A glutamate on a helix of YigI, the medium/long-chain acyl-CoA thioesterase of Escherichia coli O6:H1, is the landmark of this site. The starting nanobody hydrogen-bonds to it through both backbone and side chain, and surrounds it with nonpolar groups. Nothing here is measured in a lab: the structures are computed, and each effect is judged from the predicted interface.

The target, YigI: MSAVLTAEQALKLVGEMFVYHMPFNRALGMELERYEKEFAQLAFKNQPMMVGNWAQSILHGGVIASALDVAAGLVCVGSTLTRHETISEDELRQRLSRMGTIDLRVDYLRPGRGERFTATSSLLRAGNKVAVARVELHNEEQLYIASATATYMVG

The starting binder: QVQLVETGGGLVQPGGSLRLSCTASGFVFEFYSMNWVRQAPGKGLEWLSLIISFGGDTSYADSVKGRFTISRDNAKNTLYLQMNSLQPDDTAVYFCARAELSEREPSIDAIDHWGQGTQVTVSS

The predicted pose of the binder on its target:
Amino acid sequence: MSAVLTAEQALKLVGEMFVYHMPFNRALGMELERYEKEFAQLAFKNQPMMVGNWAQSILHGGVIASALDVAAGLVCVGSTLTRHETISEDELRQRLSRMGTIDLRVDYLRPGRGERFTATSSLLRAGNKVAVARVELHNEEQLYIASATATYMVG
Amino acid sequence: QVQLVETGGGLVQPGGSLRLSCTASGFVFEFYSMNWVRQAPGKGLEWLSLIISFGGDTSYADSVKGRFTISRDNAKNTLYLQMNSLQPDDTAVYFCARAELSEREPSIDAIDHWGQGTQVTVSS
């Protein structure tokens, strides 16, 4: 049928698609720093368009939620697609077409101040239909800005 | 098996336009960056343009920038090259070329499959 990809190749392809090819994520300047079977780490730099409270120069809550959502999707999708050592290109395409965010609950813990932010995600549970991830956002001084739990459709 | 089949070549007058197509089969087309490369008579290969996997970002050689436009239709497994303002020194065999998986940079060395090419001749 089609080519067979290793887990490493599948993760790289998913990372490219989510971070570098989706227009919204590109506009936010997302960079993929780490991407492993059960862990993902994204970074982005502050930009004037991202400021939600002009008087205090803090990140818009929607920017924070978007970064957490992308990080959660990466780990949920990646873990599902790498359950086995290999996956065919056709199966990867079919599974990607069925995946999406079901729920994202964000706790905004501190004002989003800083010049550079890092979103990290780790897998909490991977079922046949649904995966769950924990995501955290920190600034360059490791200030803990926000956390989220995300539920993602994977089947 | 991977196949790339170019069509749309032919004879055109200077200043004219031509659109090349490349139909891909045997692989998941949208997963791969795609290139156009040409070879003029008696010359080496010249990389012309790249469009990355899934689409969006494109790159062009200085010699064709502003005149050529690369595009892809992932639903039809087809790569395109729109060529405008053609000059006699654009005469060449034009090749559709697939980059290695996850490759985003223009490089002839990163091409893993080639079409057979289509002849473009620009002449009065």

Residues are numbered sequentially along each chain, not by an antibody scheme. That glutamate is target Glu89, and the binder's CDR1 loop covers it along with target Leu13, Leu92 and Arg93. CDR2 faces target Met17, His21 and Arg26, while CDR3 lies along the target helix bearing Gln9, Lys12 and Glu16. Every swap is in the binder, and each mutant is compared with the template, the best design so far.

Gly55Thr, in CDR2, scores about the same as the starting template. Gly55 only grazes target His21, whereas threonine packs against it. Binder Arg104 also reaches His21, but CDR3 loses packing on target Gln9 and Glu16. The gains and losses may cancel, and the swap is not kept.

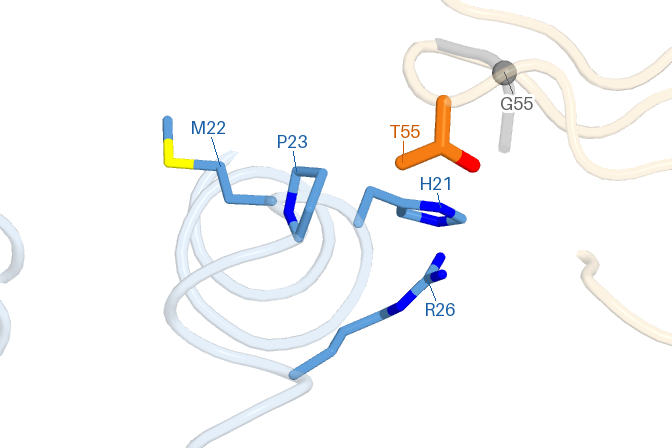
Gly55Thr near target His21, Met22, Pro23 and Arg26, with the old residue in gray, the new in orange and the target's residues in blue. Only one of the repeated predictions is pictured each time, with dashes for its possible hydrogen bonds; the text goes by what most predictions agree on, which may be fewer bonds.

Tyr32Leu/Arg104His ranks lower. Leucine has no hydroxyl to replace the hydrogen bond from Tyr32 to target Glu89, and it hardly reaches that residue. Histidine still packs on target Glu16, but offers a hydrogen bond where arginine makes a salt bridge. Either loss could matter, despite new hydrogen bonds from binder Ser53 and Ser102. The template stays.

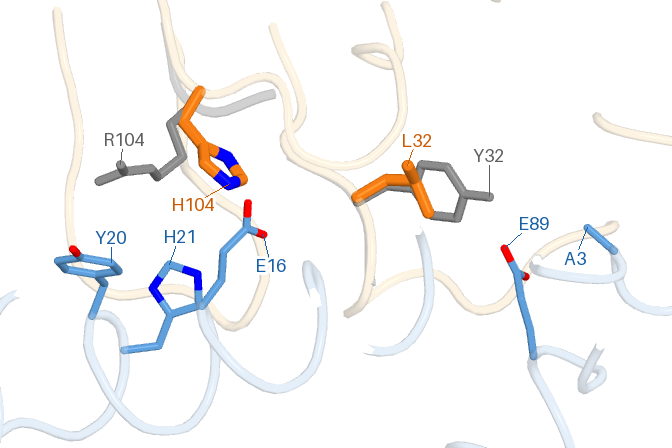
Tyr32Leu and Arg104His with target Ala3, Glu16, Tyr20, His21 and Glu89.

With Phe54Asp/Leu101Ile, predicted affinity decreases slightly. Phe54 lies across target Leu13, Met17 and His21. Aspartate keeps only His21 of these and takes over the salt bridge to target Arg26 from binder Asp57. Ile101 touches target Gln9 and Leu13 just as leucine does. The small drop cannot be assigned to either swap, and the pair is set aside.

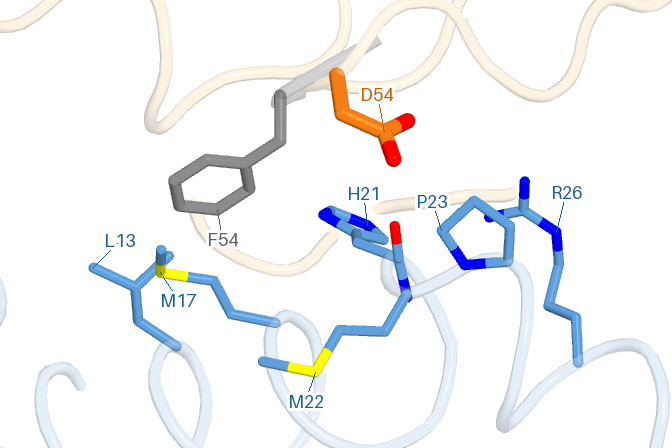
Phe54Asp among target Leu13, Met17, His21, Pro23 and Arg26.

Ser33Ile/Phe54Asp scores slightly above the template. Neither serine nor isoleucine at position 33 holds a steady contact with the target, and here Asp54 gives up the phenyl ring's packing without finding a stable partner. Binder Phe31 picks up target Met17, while CDR3 loses some packing. These contacts do not explain the gain. Both swaps enter the template.

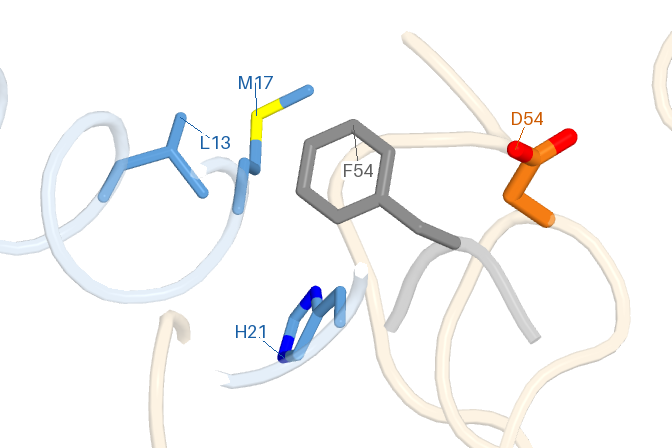
Phe54Asp beside target Leu13, Met17 and His21.

Phe27Asn is predicted to bind far worse. Phe27 merely brushes target Glu89, yet the mutant cannot be placed on the target with any confidence. An aromatic residue here often supports the fold of CDR1, so a small polar replacement may unsettle the loop. Phe27 stays.

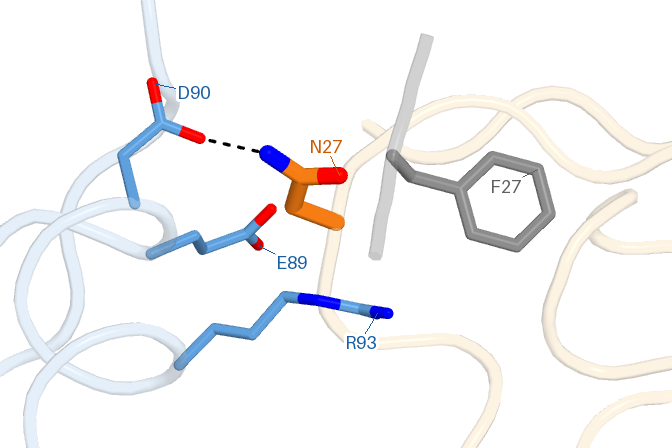
Phe27Asn near target Glu89, Asp90 and Arg93.

Val28Thr ranks far lower. Valine packs against target Glu89, Asp90 and Arg93. Threonine, similar in shape, keeps the backbone hydrogen bond and packing at Glu89 and even adds a hydrogen bond, but leaves Asp90 and Arg93. Binder Tyr32 and Leu101 also lose packing, on target Glu89 and Leu13 respectively. A methyl group seems to be worth more here than a hydroxyl, and valine is retained.

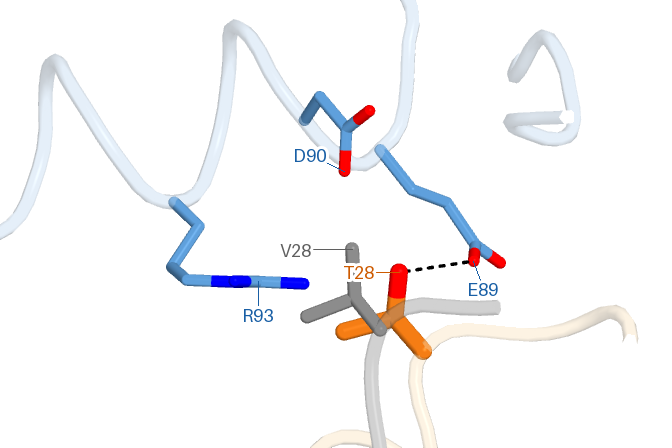
Val28Thr with target Glu89, Asp90 and Arg93.

With Ser53Pro/Ser102Gly, predicted affinity increases. Ser53 skims target His21, whereas the nonpolar proline ring rests on both His21 and Met17 and may also stiffen CDR2. Gly102 gives up serine's packing on target Lys12. Elsewhere, binder Ile33 now meets target His21 and binder Asp54 meets target Pro23, although Phe31 and Leu101 shed some packing. This mutant alone cannot divide the credit, and both swaps are carried forward.

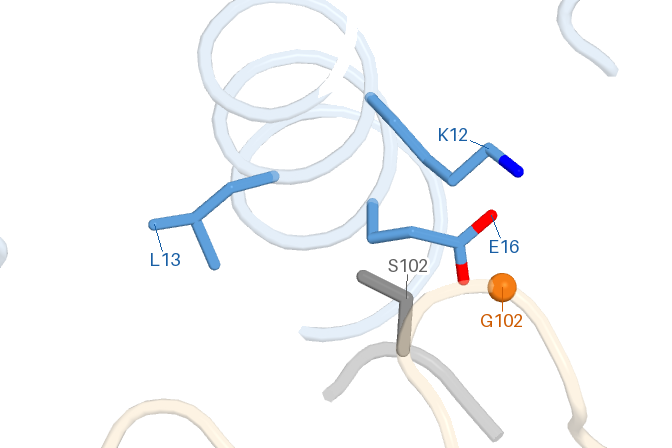
Ser102Gly beside target Lys12, Leu13 and Glu16.

Ile52Asp scores below the new template. Isoleucine leans on target Arg26; aspartate instead packs against target His21 and hydrogen-bonds to it. The recently gained contacts of binder Ile33 with His21, Pro53 with Met17 and Asp54 with Pro23 disappear. A charged group may be costly to accommodate in this closely packed patch, and the swap is dropped.

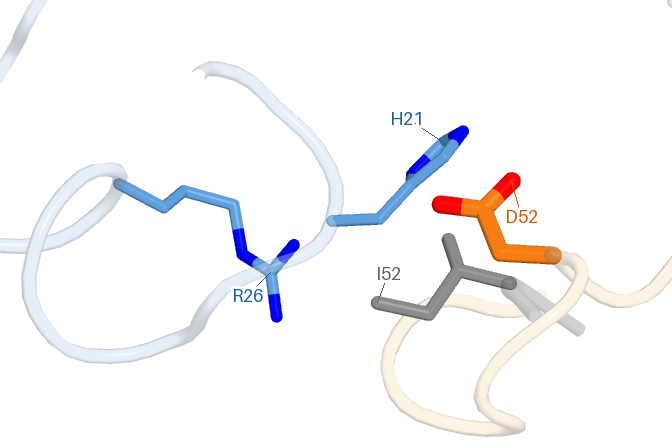
Ile52Asp with target His21 and Arg26.

Ile52Trp/Asp57Ala ranks level with the template. The broad indole keeps the contact with target Arg26 and extends to Tyr20 and His21, while position 57 is only marginally in touch with Arg26 either way. Binder Pro53 loses target Met17, and Asp54 loses target Pro23. A larger side chain appears to redistribute the packing without improving it, so the template is unchanged.

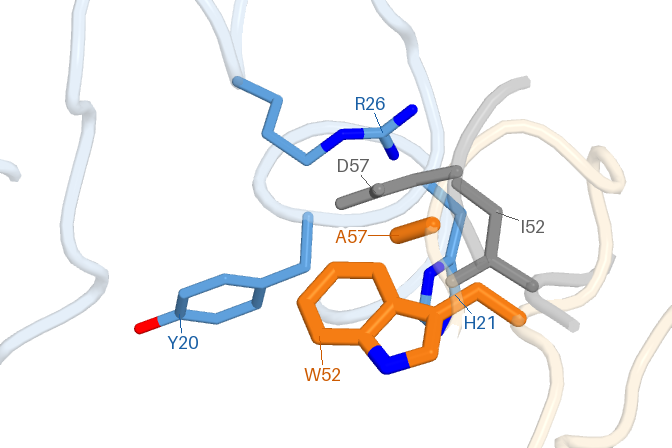
Ile52Trp and Asp57Ala near target Tyr20, His21 and Arg26.

Tyr32His leaves predicted affinity essentially unchanged. Histidine reproduces both the hydrogen bond and the packing that tyrosine gives target Glu89. The earlier leucine preserves neither, which suggests that a ring able to donate a hydrogen bond suits this carboxylate. Tyr32 remains.

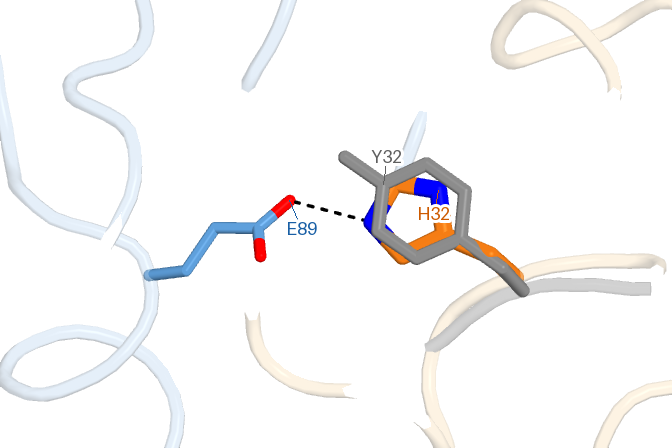
Tyr32His next to target Glu89.

Arg104Met is predicted to bind worse. Arginine forms a salt bridge with target Glu16 and lies against Tyr20 and His21. Methionine, long but uncharged, holds only Tyr20, and binder Ile33, Pro53 and Asp54 lose contacts too. The mutant carrying His104 also lacks the salt bridge and also falls, so the positive charge probably matters. The template keeps arginine.

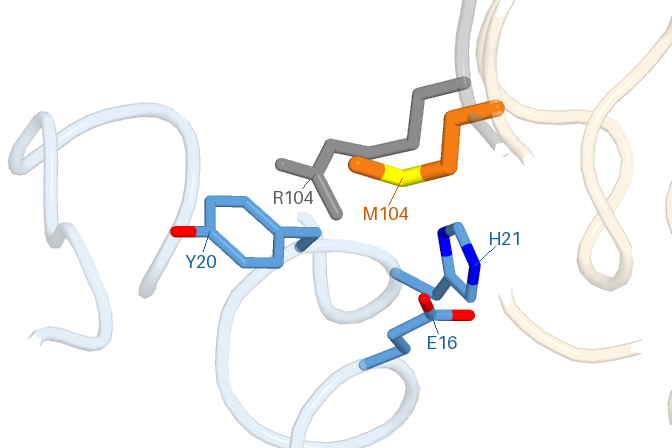
Arg104Met with target Glu16, Tyr20 and His21.

Asp54Asn scores on a par with the template. Aspartate packs on target Pro23 and pairs with Arg26, while its neutral counterpart makes only a glancing contact with target His21. This salt bridge seems dispensable, perhaps because water competes well for exposed charges. Asp54 stays.

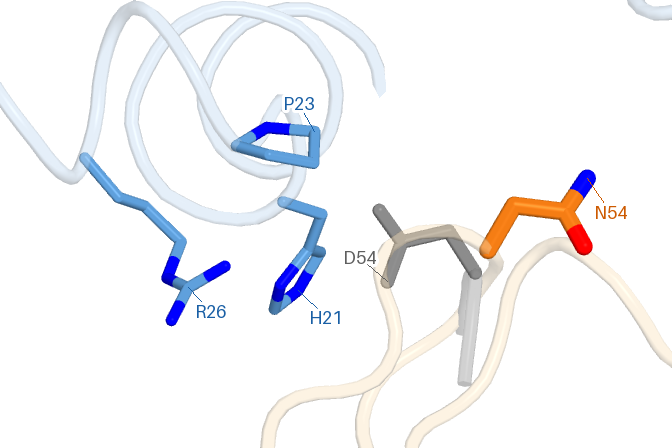
Asp54Asn near target His21, Pro23 and Arg26.

Pro53Leu probably ranks lower, though the call is uncertain. Leucine keeps proline's contact with target His21 but misses Met17, and binder Asp54 slips off target Pro23. Nonpolar bulk alone may not replace the ring's shape or its restraint on the backbone. The swap is not adopted.

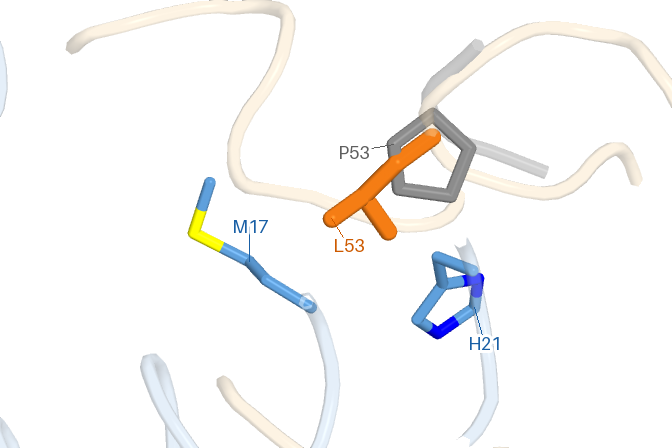
Pro53Leu beside target Met17 and His21.

With Pro53Ser, predicted affinity decreases. Serine packs on target His21 and hydrogen-bonds to it, but again position 53 loses Met17 and Asp54 loses Pro23 on the target. Because this restores the original residue while leaving Gly102 in place, it isolates proline as a contributor to the earlier paired gain. Pro53 is kept.

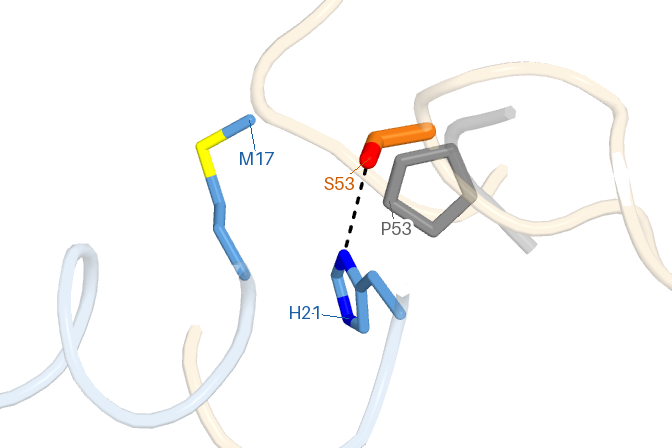
Pro53Ser beside target Met17 and His21.

Gly26Met/Phe31Val scores far below the template. Binder Gly26 scarcely meets target Ala3, whereas Phe31 spans target Leu13, Glu89, Leu92 and Arg93. The mutant has no reliable predicted placement, so its contacts cannot be read. Valine is plausibly too short to bridge those helices, but replacing a flexible glycine could also distort CDR1. Both swaps are discarded.

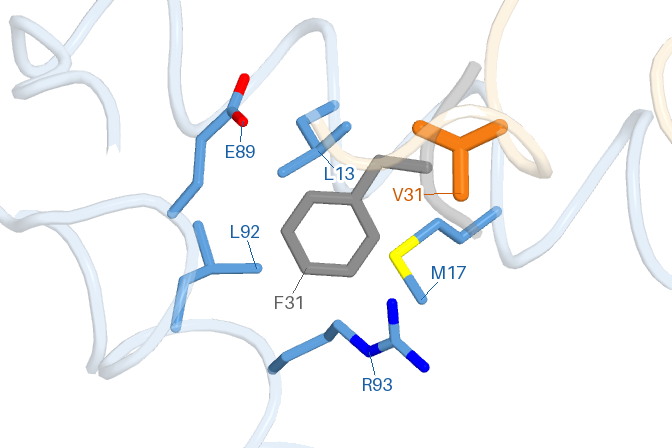
Phe31Val among target Leu13, Met17, Glu89, Leu92 and Arg93.

Leu101Ile is predicted to bind better. In this template leucine packs only on target Leu13, while isoleucine also reaches Lys12. Branching closer to the backbone may fit it against the nonpolar stem of the lysine. The same swap, paired earlier with Phe54Asp, lacks that contact and sits in a slightly poorer mutant, so a swap from an unsuccessful pair can still help in another background. Ile101 joins the template.

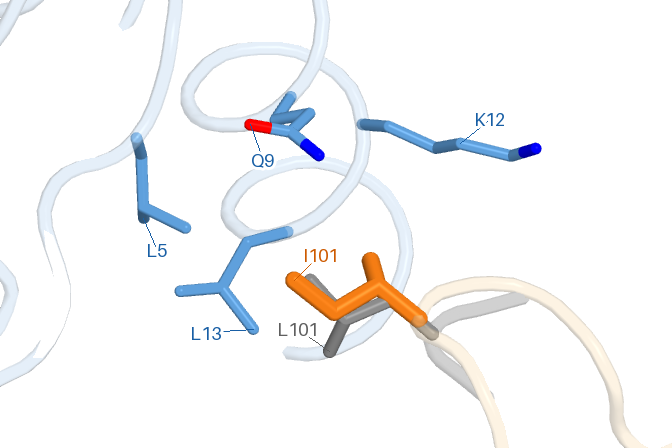
Leu101Ile with target Leu5, Gln9, Lys12 and Leu13.

The best design overall is Ser33Ile/Ser53Pro/Phe54Asp/Leu101Ile/Ser102Gly. It ranks far higher than the starting nanobody, and its interface is predicted with confidence.

Its sequence: QVQLVETGGGLVQPGGSLRLSCTASGFVFEFYIMNWVRQAPGKGLEWLSLIIPDGGDTSYADSVKGRFTISRDNAKNTLYLQMNSLQPDDTAVYFCARAEIGEREPSIDAIDHWGQGTQVTVSS

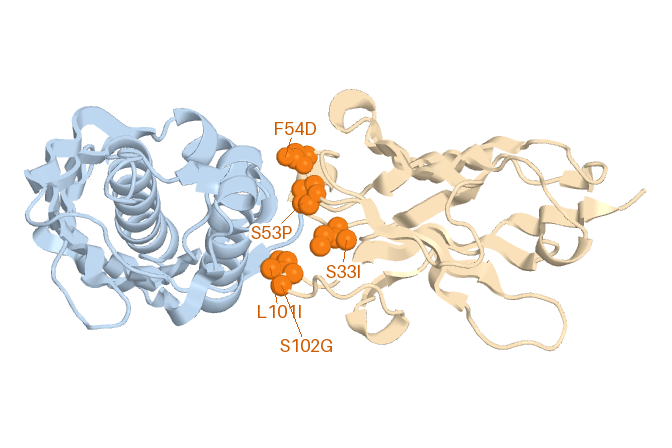
The whole final complex, with the target in pale blue, the binder in pale orange and the side chains that differ from the start as orange spheres.

Against this face of YigI, the predictions favor a CDR1 that closely surrounds target Glu89. That means a nonpolar valine at binder position 28, a hydrogen-bonding ring such as tyrosine or histidine at 32, phenylalanine at 27 and probably phenylalanine at 31. Binder Glu30 pairs with target Arg93, though no swap tests it.

Around target Met17 and His21, they favor proline at binder position 53 and a nonpolar residue at 52, with Ile33 packing alongside. Positions 54, 55 and 57 appear more tolerant. In CDR3, they favor isoleucine at 101 against target Lys12 and Leu13, and arginine at 104 opposite target Glu16. The separate contributions of binder Ile33, Asp54 and Gly102 to the gains remain unresolved.

The predictions argue against small polar residues at binder positions 27 and 28, aspartate at 52, giving up the proline at 53, removing the charge at 104, and enlarging 26 while shrinking 31. At positions 28, 52 and 53 alike, a mutant that gains a hydrogen bond while losing nonpolar packing is predicted to bind worse.